# Side-chain variation at a nanobody interface with PilT

A protein surface that mixes hydrocarbon with charge sets a binder two competing tasks: it must shield nonpolar groups from water without stranding polar groups that need partners. The largely helical site examined here, on the twitching motility protein PilT from Pseudomonadota, posed this problem, with leucines and a tyrosine lying among charged residues.

Target sequence: MRVVVDTNVLLSGLMYPTSTPGRIVAAWRNAAFELVLTRAQLTEIARVLSYPKIARVLCWDPDQSERFLKQLYLRSVMVPLPESLPAEVPADPDDSPILSSLLVARAEYLVTGDSDLLALKDRYPILAPQAFVALL

Starting nanobody sequence: QLQLVESGGGLVQAGGSMRLSCAASRNIESYVMGWHRQAPGKQRELVAKIDDDEAVYADSVKGRFTISRDNTKNTVYLQMNSLKVEDTAVYYCAAADILKIYEYWGQGTQVTVSS

Structure prediction before any mutation:
């Protein structure tokens, strides 16, 4: 199954492996689902991993960060977004790209803790991290 | 700038085999290399990706296609076996620079599978 995962859930899962987001990252590493990524998400993850504060929390050297980014790219479905986004989030327009990636990739779920996105769960297959883990 | 040149395409009968090559203008060790294809009237789709240790394939080609790389020759290969008419497409070599979040593309090589 194809799943869009909010960037903050991915980053939190990386930093806190025993958390609910951490279980989602572990499930992805074990090929339990196909992770969908946009270029914007990959760029944001690369930026965050370059912060010295984050590298210290992870105990990673630069080679480990590069290897993770290569693995993420290798094992993800990269989705190009059109200039005219097929979905909008009126309460938070900055969430429109990730919601649109759900439609463009024909993903089964969007996993997020964001309340503005979760408010749309009656119209889109949006799950909180705990609800998604229950399906694994 | 990284330049990629594909070769080895052409006409082949269904059930046949073909090997594509992609020559890079410089060392490819730091890139995630890949093959994509675009059939007439369809969107470009992933065929296979490879880093140093692992390869990933589209479901439609698993068991039939093998991606490999030779870093000493700066070359990536796609071995295509048990070819089907639906494999007919232009095949593109790609190199992903993960640190710059940028992809380099070749010009493509035509593969035509006849029944």
């Amino acid at each position: 199954m194809r799943v869009v995962v909010d960037t903050n859930v991915l980053l939190s899962g990386l930093m806190y492996p025993t958390s609910t987001p951490g279980r989602i990252v572990a499930a992805w590493r074990n090929a339990a689902f196909e992770l969908v990524l946009t270029r914007a998400q990959l760029t944001e993850i690369a930026r965050v991993l370059s912060y010295p504060k984050i590298a210290r929390v992870l105990c990673w050297d630069p080679d480990q960060s590069e290897r993770f980014l290569k693995q993420l790219y290798l094992r993800s479905v990269m989705v190009p977004l059109p200039e005219s986004l097929p979905a909008e989030v009126p309460a938070d327009p900055d969430d429109s790209p990730i919601l649109s990636s759900l439609l463009v990739a024909r993903a089964e779920y969007l996993v997020t803790g964001d309340s503005d996105l979760l408010a749309l769960k009656d119209r889109y297959p949006i799950l909180a991290p705990q609800a998604f883990v229950a399906l694994l | 700038q990284l330049q990629l040149v594909e070769s080895g395409g052409g006409l082949v009968q269904a059930g046949g085999s073909m090997r594509l090559s992609c020559a890079a203008s410089r060392n490819i060790e730091s890139y995630v290399m890949g093959w994509h294809r675009q059939a007439p009237g369809k969107q470009r789709e992933l065929v296979a990706k490879i880093d140093d240790d692992e390869a990933v394939y589209a479901d439609s080609v698993k068991g039939r296609f093998t991606i490999s790389r030779d870093n000493t020759k700066n070359t990536v290969y796609l071995q295509m076996n048990s070819l089907k008419v639906e494999d007919t497409a232009v095949y593109y070599c790609a190199a992903a620079d993960i640190l710059k979040i940028y992809e380099y593309w070749g010009q493509g090589t035509q593969v035509t599978v006849s029944s």

None of these nanobodies was made or assayed, and all structures and outcomes were computed. Residues were numbered sequentially along each chain, without an antibody numbering scheme. Each mutant was built from, and compared with, the best design at that point, termed the working design.

## V32->I

The mutation V32->I lengthened a CDR1 valine that rested against target K70 and Y73. Judged against the starting nanobody, it conferred improved predicted binding and was carried forward. Isoleucine kept both contacts and also reached target L74, suggesting that the extra carbon filled spare room while preserving valine's β-branched shape.

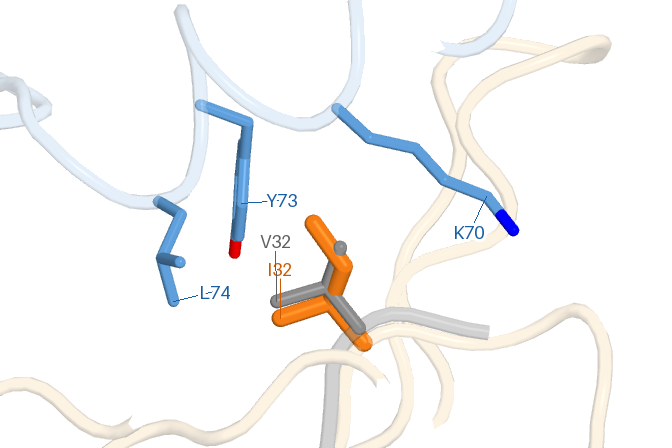
V32->I is shown with the old side chain in gray, the new one in orange, and target K70, Y73 and L74 in blue. Only one of the repeated predictions is pictured each time, with dashes for its possible hydrogen bonds; the text follows the consensus of the predictions, so the two can differ.

## D51->S

In CDR2, D51->S removed the charge from a side chain lying against target L74. Introducing it produced essentially no shift in modelled binding, and the working design kept D51. Serine touched the same leucine, so one small polar group apparently served about as well as another.

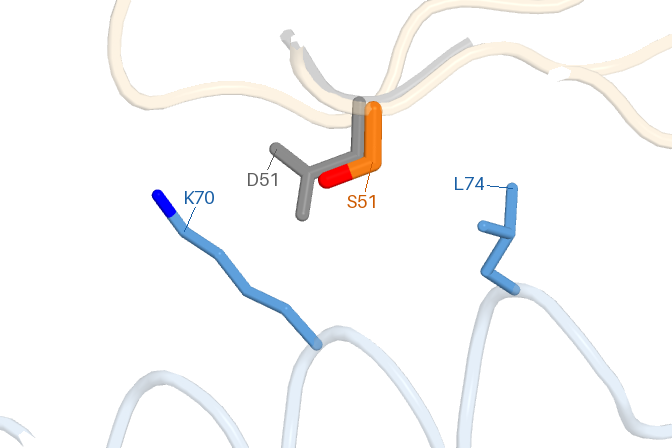
D51->S is shown with target K70 and L74.

## E54->R

E54->R reversed the charge of a CDR2 glutamate that contacted target L74 and formed a salt bridge with target R75. The prediction placed this mutant below the working design. Arginine still met L74, but the salt bridge disappeared, as did a backbone hydrogen bond from binder S30 to target K70. Replacing an attractive charge pair with two positive groups probably contributed.

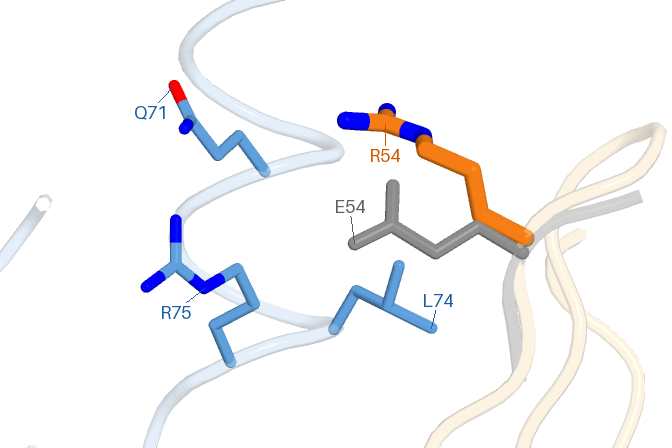
E54->R is shown with target Q71, L74 and R75.

## I32->L

I32->L moved the branch point of the side chain that touched target K70, Y73 and L74. Relative to the working design, it conferred greatly diminished predicted binding. No reliable bound arrangement emerged. Because the two residues are isomers, the result suggested that shape mattered here beyond hydrophobicity alone.

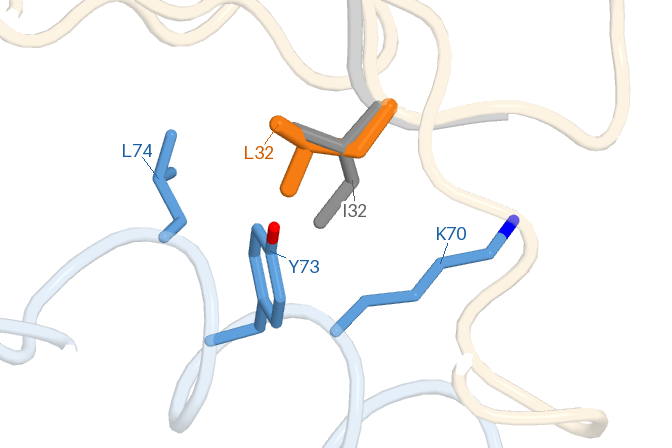
I32->L is shown with target K70, Y73 and L74.

## L99->I

In CDR3, L99->I altered a leucine whose only partner was target E66. The exchange brought no appreciable shift in computed binding and was not retained. Isoleucine merely grazed E66, which implied that close packing at this position contributed little.

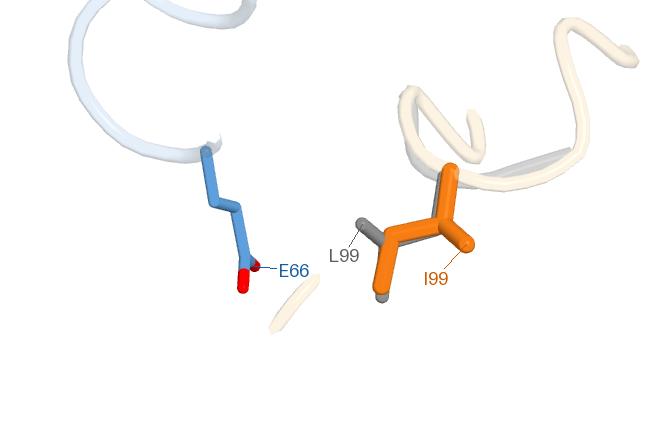
L99->I is shown with target E66.

## K49->F

K49->F replaced a CDR2 lysine that lay against target L74 and donated hydrogen bonds to the target backbone at Y73, L74 and S76. Modelling placed the mutant far below the working design and yielded no dependable complex. A phenyl ring cannot replace an ammonium group as a partner for backbone carbonyls, a likely reason for the loss.

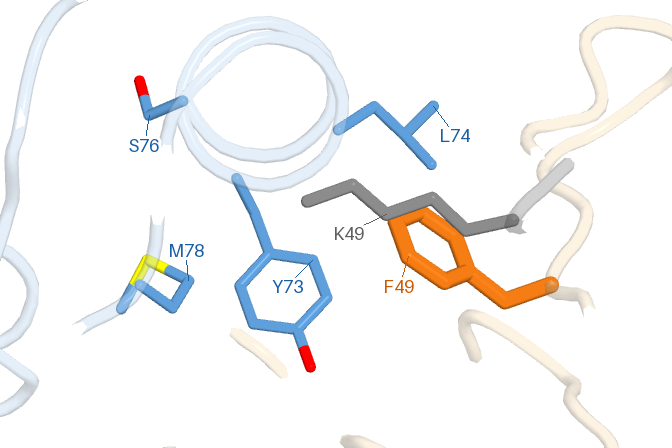
K49->F is shown with target Y73, L74, S76 and M78.

## I50->L

I50->L changed a CDR2 residue in only marginal contact with target L74. Compared with the working design, it conferred no real change in predicted binding, and I50 stayed. Leucine was equally peripheral. Elsewhere, binder E54 gained a hydrogen bond to target Q71 and binder I32 lost contact with L74, changes that may have been minor or offsetting.

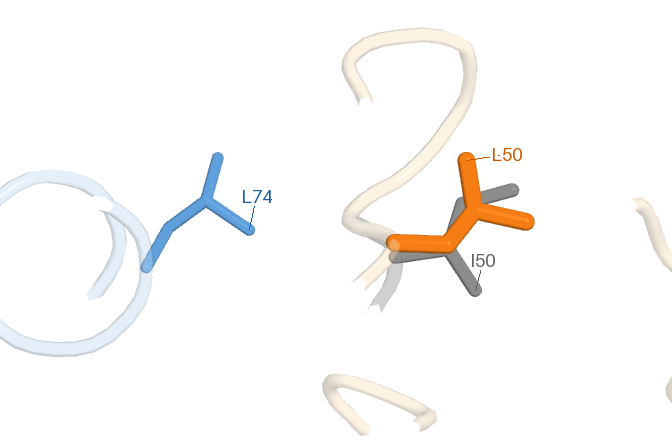
I50->L is shown with target L74.

## E54->Y

E54->Y put a neutral aromatic residue in place of the glutamate that touched target L74 and paired with target R75. The result was a decline in predicted binding. Tyrosine, like arginine, preserved the leucine contact without the salt bridge, pointing to a preference for negative charge here.

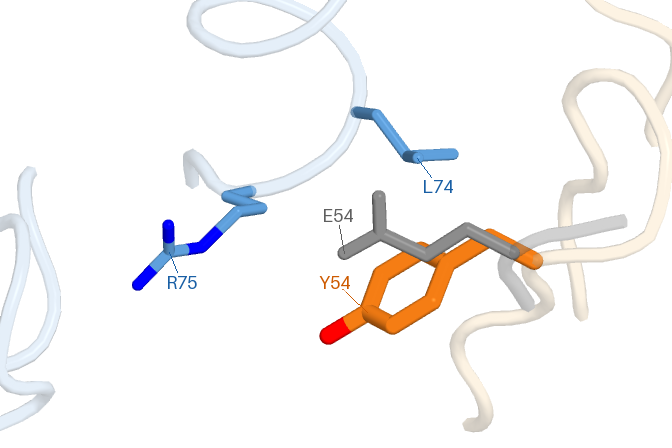
E54->Y is shown with target L74 and R75.

## I32->N

I32->N introduced an amide where isoleucine met target K70, Y73 and L74. The calculation put this mutant far below the working design, and its position on the target could not be assigned with confidence. Asparagine lacks both the β-branch and the nonpolar surface shared by valine and isoleucine, and either deficit may have mattered.

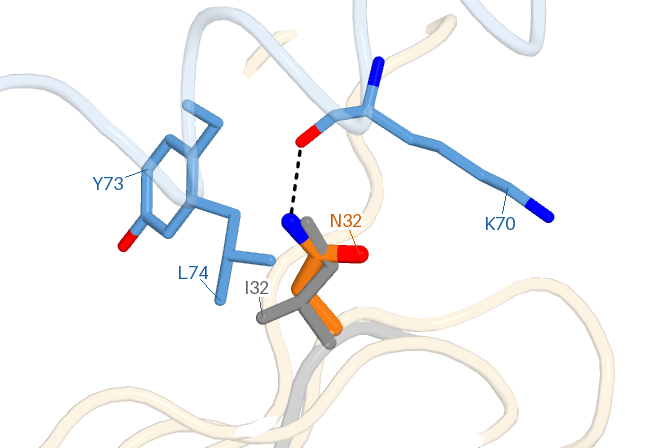
I32->N is shown with target K70, Y73 and L74.

## D51->L

D51->L exchanged the aspartate beside target L74 for a hydrocarbon side chain of similar shape. Judged against the working design, it conferred improved modelled binding and was adopted alongside V32->I. Leucine contacted target K70 as well as L74, and binder E54 gained a hydrogen bond to target Q71. Since serine had removed the charge without benefit, the gain probably came from added nonpolar packing, including against the lysine's methylene chain.

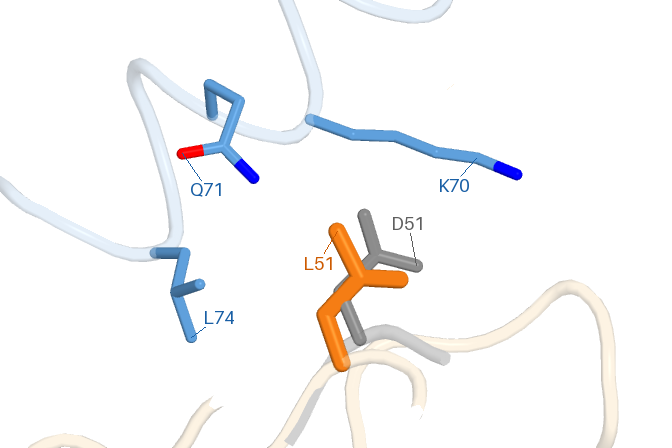
D51->L is shown with target K70, Q71 and L74.

## I98->F

I98->F enlarged a CDR3 residue nestled among target L69, K70 and Y73. Introducing the ring led to a steep decline in predicted binding. No trustworthy complex was obtained, although a rigid, flat side chain plausibly fitted poorly in the space that isoleucine had occupied.

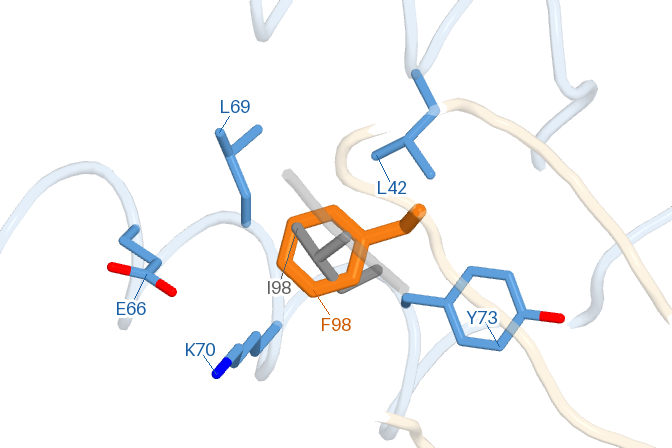
I98->F is shown with target L42, E66, L69, K70 and Y73.

## I98->Y

I98->Y placed a hydroxyl-bearing ring where the same isoleucine touched target L69, K70 and Y73. The prediction ranked it far below the working design. Again the binding geometry remained uncertain, consistent with aromatic bulk being hard to accommodate in this setting.

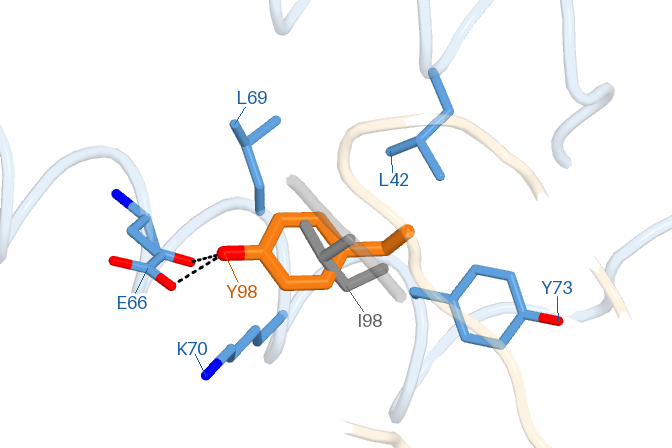
I98->Y is shown with target L42, E66, L69, K70 and Y73.

## A96->F

A96->F added a phenyl ring to a CDR3 alanine that touched target Y73. Relative to the working design, it conferred improved predicted binding and was carried forward. Phenylalanine spanned target L42 and Y73, while binder I98 gave up Y73 and gained target L42 and E66. The ring appeared to cover hydrophobic surface beyond the reach of a methyl group.

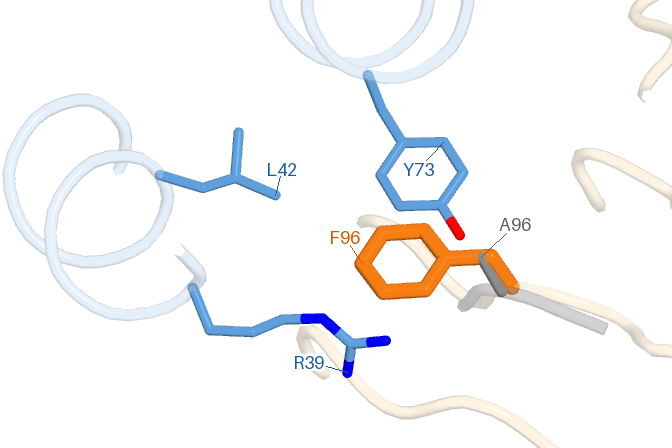
A96->F is shown with target R39, L42 and Y73.

## I98->Y in the F96 background

I98->Y was applied to the updated working design, in which the isoleucine contacted target L42, E66, L69 and K70. A decline in computed binding followed. Tyrosine formed a hydrogen bond to E66 and lay against E66 and K70, but touched neither leucine. Among neighbouring adjustments, binder I101 reached target A46 and binder L99 lost E66. The penalty was milder than in the A96 background, yet the new bond apparently did not repay the lost hydrophobic packing.

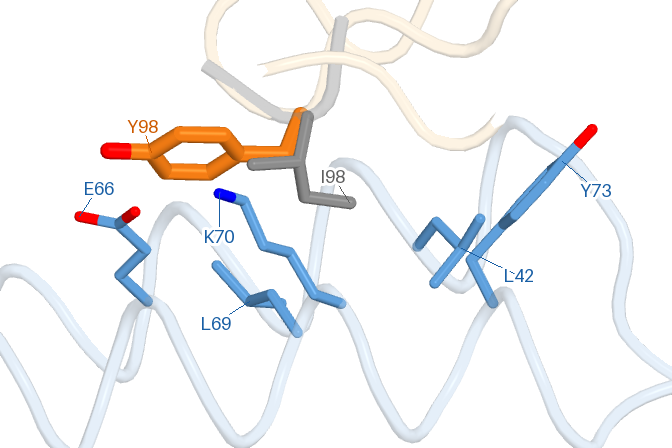
I98->Y is shown with target L42, E66, L69, K70 and Y73.

## K49->Y

K49->Y replaced the lysine that now bonded to the target backbone at Y73 and S76 while resting on target L74. Modelling placed the mutant far below the working design, with no credible docking arrangement. Tyrosine can donate a hydrogen bond, but one hydroxyl on a rigid ring presumably could not reproduce the several made by lysine's flexible tip.

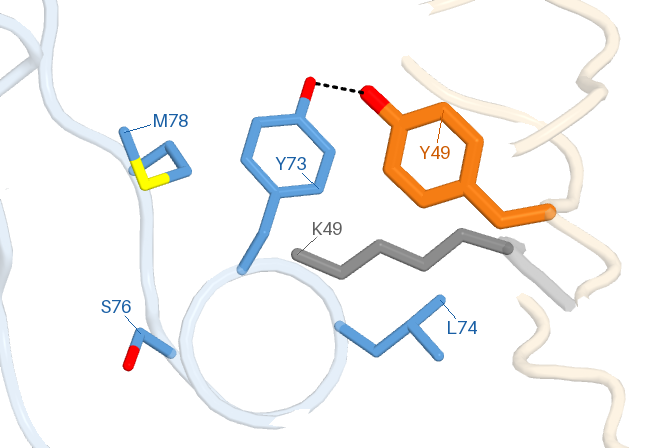
K49->Y is shown with target Y73, L74, S76 and M78.

## K49->V

K49->V substituted a short, nonpolar residue for the same lysine, the partner of target Y73, L74 and S76. Compared with the working design, it conferred sharply diminished predicted binding. Valine maintained the L74 contact but formed neither backbone hydrogen bond. Small and large replacements had thus both fared badly, implicating those bonds more than crowding.

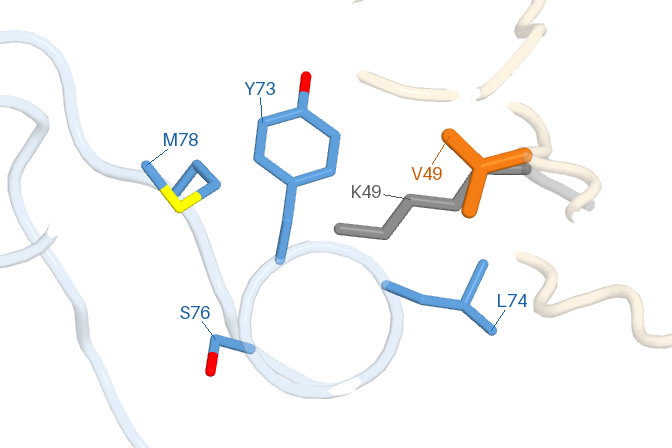
K49->V is shown with target Y73, L74, S76 and M78.

## I98->Q

I98->Q set a flexible, polar side chain where isoleucine met target L42, E66, L69 and K70. Its introduction brought a decline in predicted binding, so I98 remained. Glutamine kept only E66 and K70, and binder L99 lost its hold on E66. Binder I32, K49 and I101 gained contacts with target L74, Y73 and A46, respectively, but these seemingly could not compensate for withdrawal from L42 and L69.

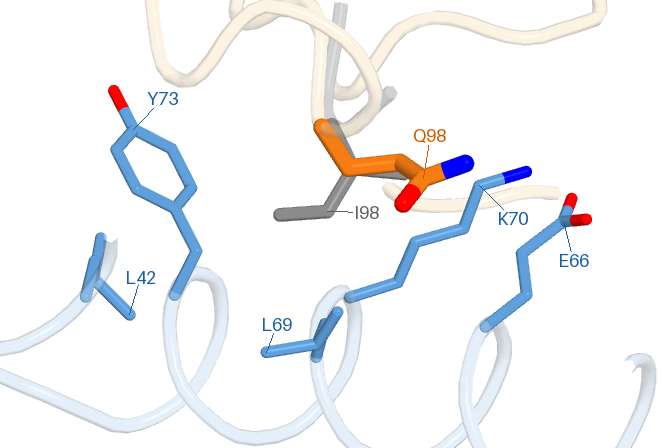
I98->Q is shown with target L42, E66, L69, K70 and Y73.

## V32->I/D51->L/A96->F

The best design overall carried V32->I/D51->L/A96->F. It was predicted to bind far better than the starting nanobody, and its interface was modelled with confidence.

Final nanobody sequence: QLQLVESGGGLVQAGGSMRLSCAASRNIESYIMGWHRQAPGKQRELVAKILDDEAVYADSVKGRFTISRDNTKNTVYLQMNSLKVEDTAVYYCAAFDILKIYEYWGQGTQVTVSS

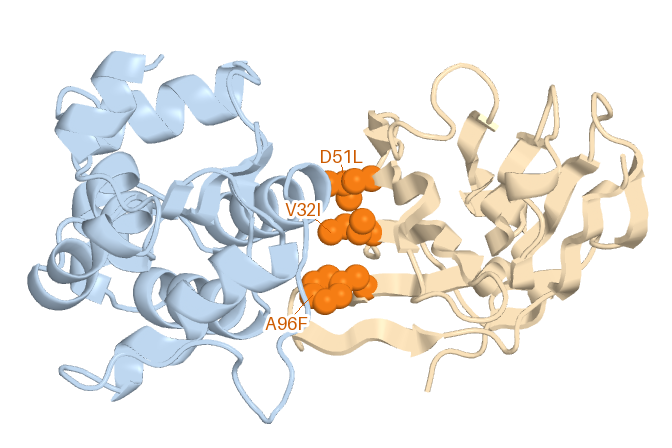
The final complex is shown with the target in pale blue, the binder in pale orange, and side chains that differ from the start as orange spheres.

The predictions favored closely fitted hydrophobic coverage of target L42, L69, K70, Y73 and L74. On the binder, this meant β-branched isoleucine at position 32, leucine at 51, phenylalanine at 96 and isoleucine at 98. They also favored two charged binder residues: K49, bonding to the target backbone, and E54, which bonded to target Q71 in the final model and paired with target R75 in some earlier ones. Binder V56, I101 and E103 made further contacts, the last with target R39 and Y73, but were never varied.

Isomer exchanges at binder positions 50 and 99 made little predicted difference. The choices to avoid were leucine or asparagine at 32, aromatic residues or glutamine at 98, arginine or tyrosine at 54, and replacements at 49 that sacrificed the lysine's hydrogen bonds.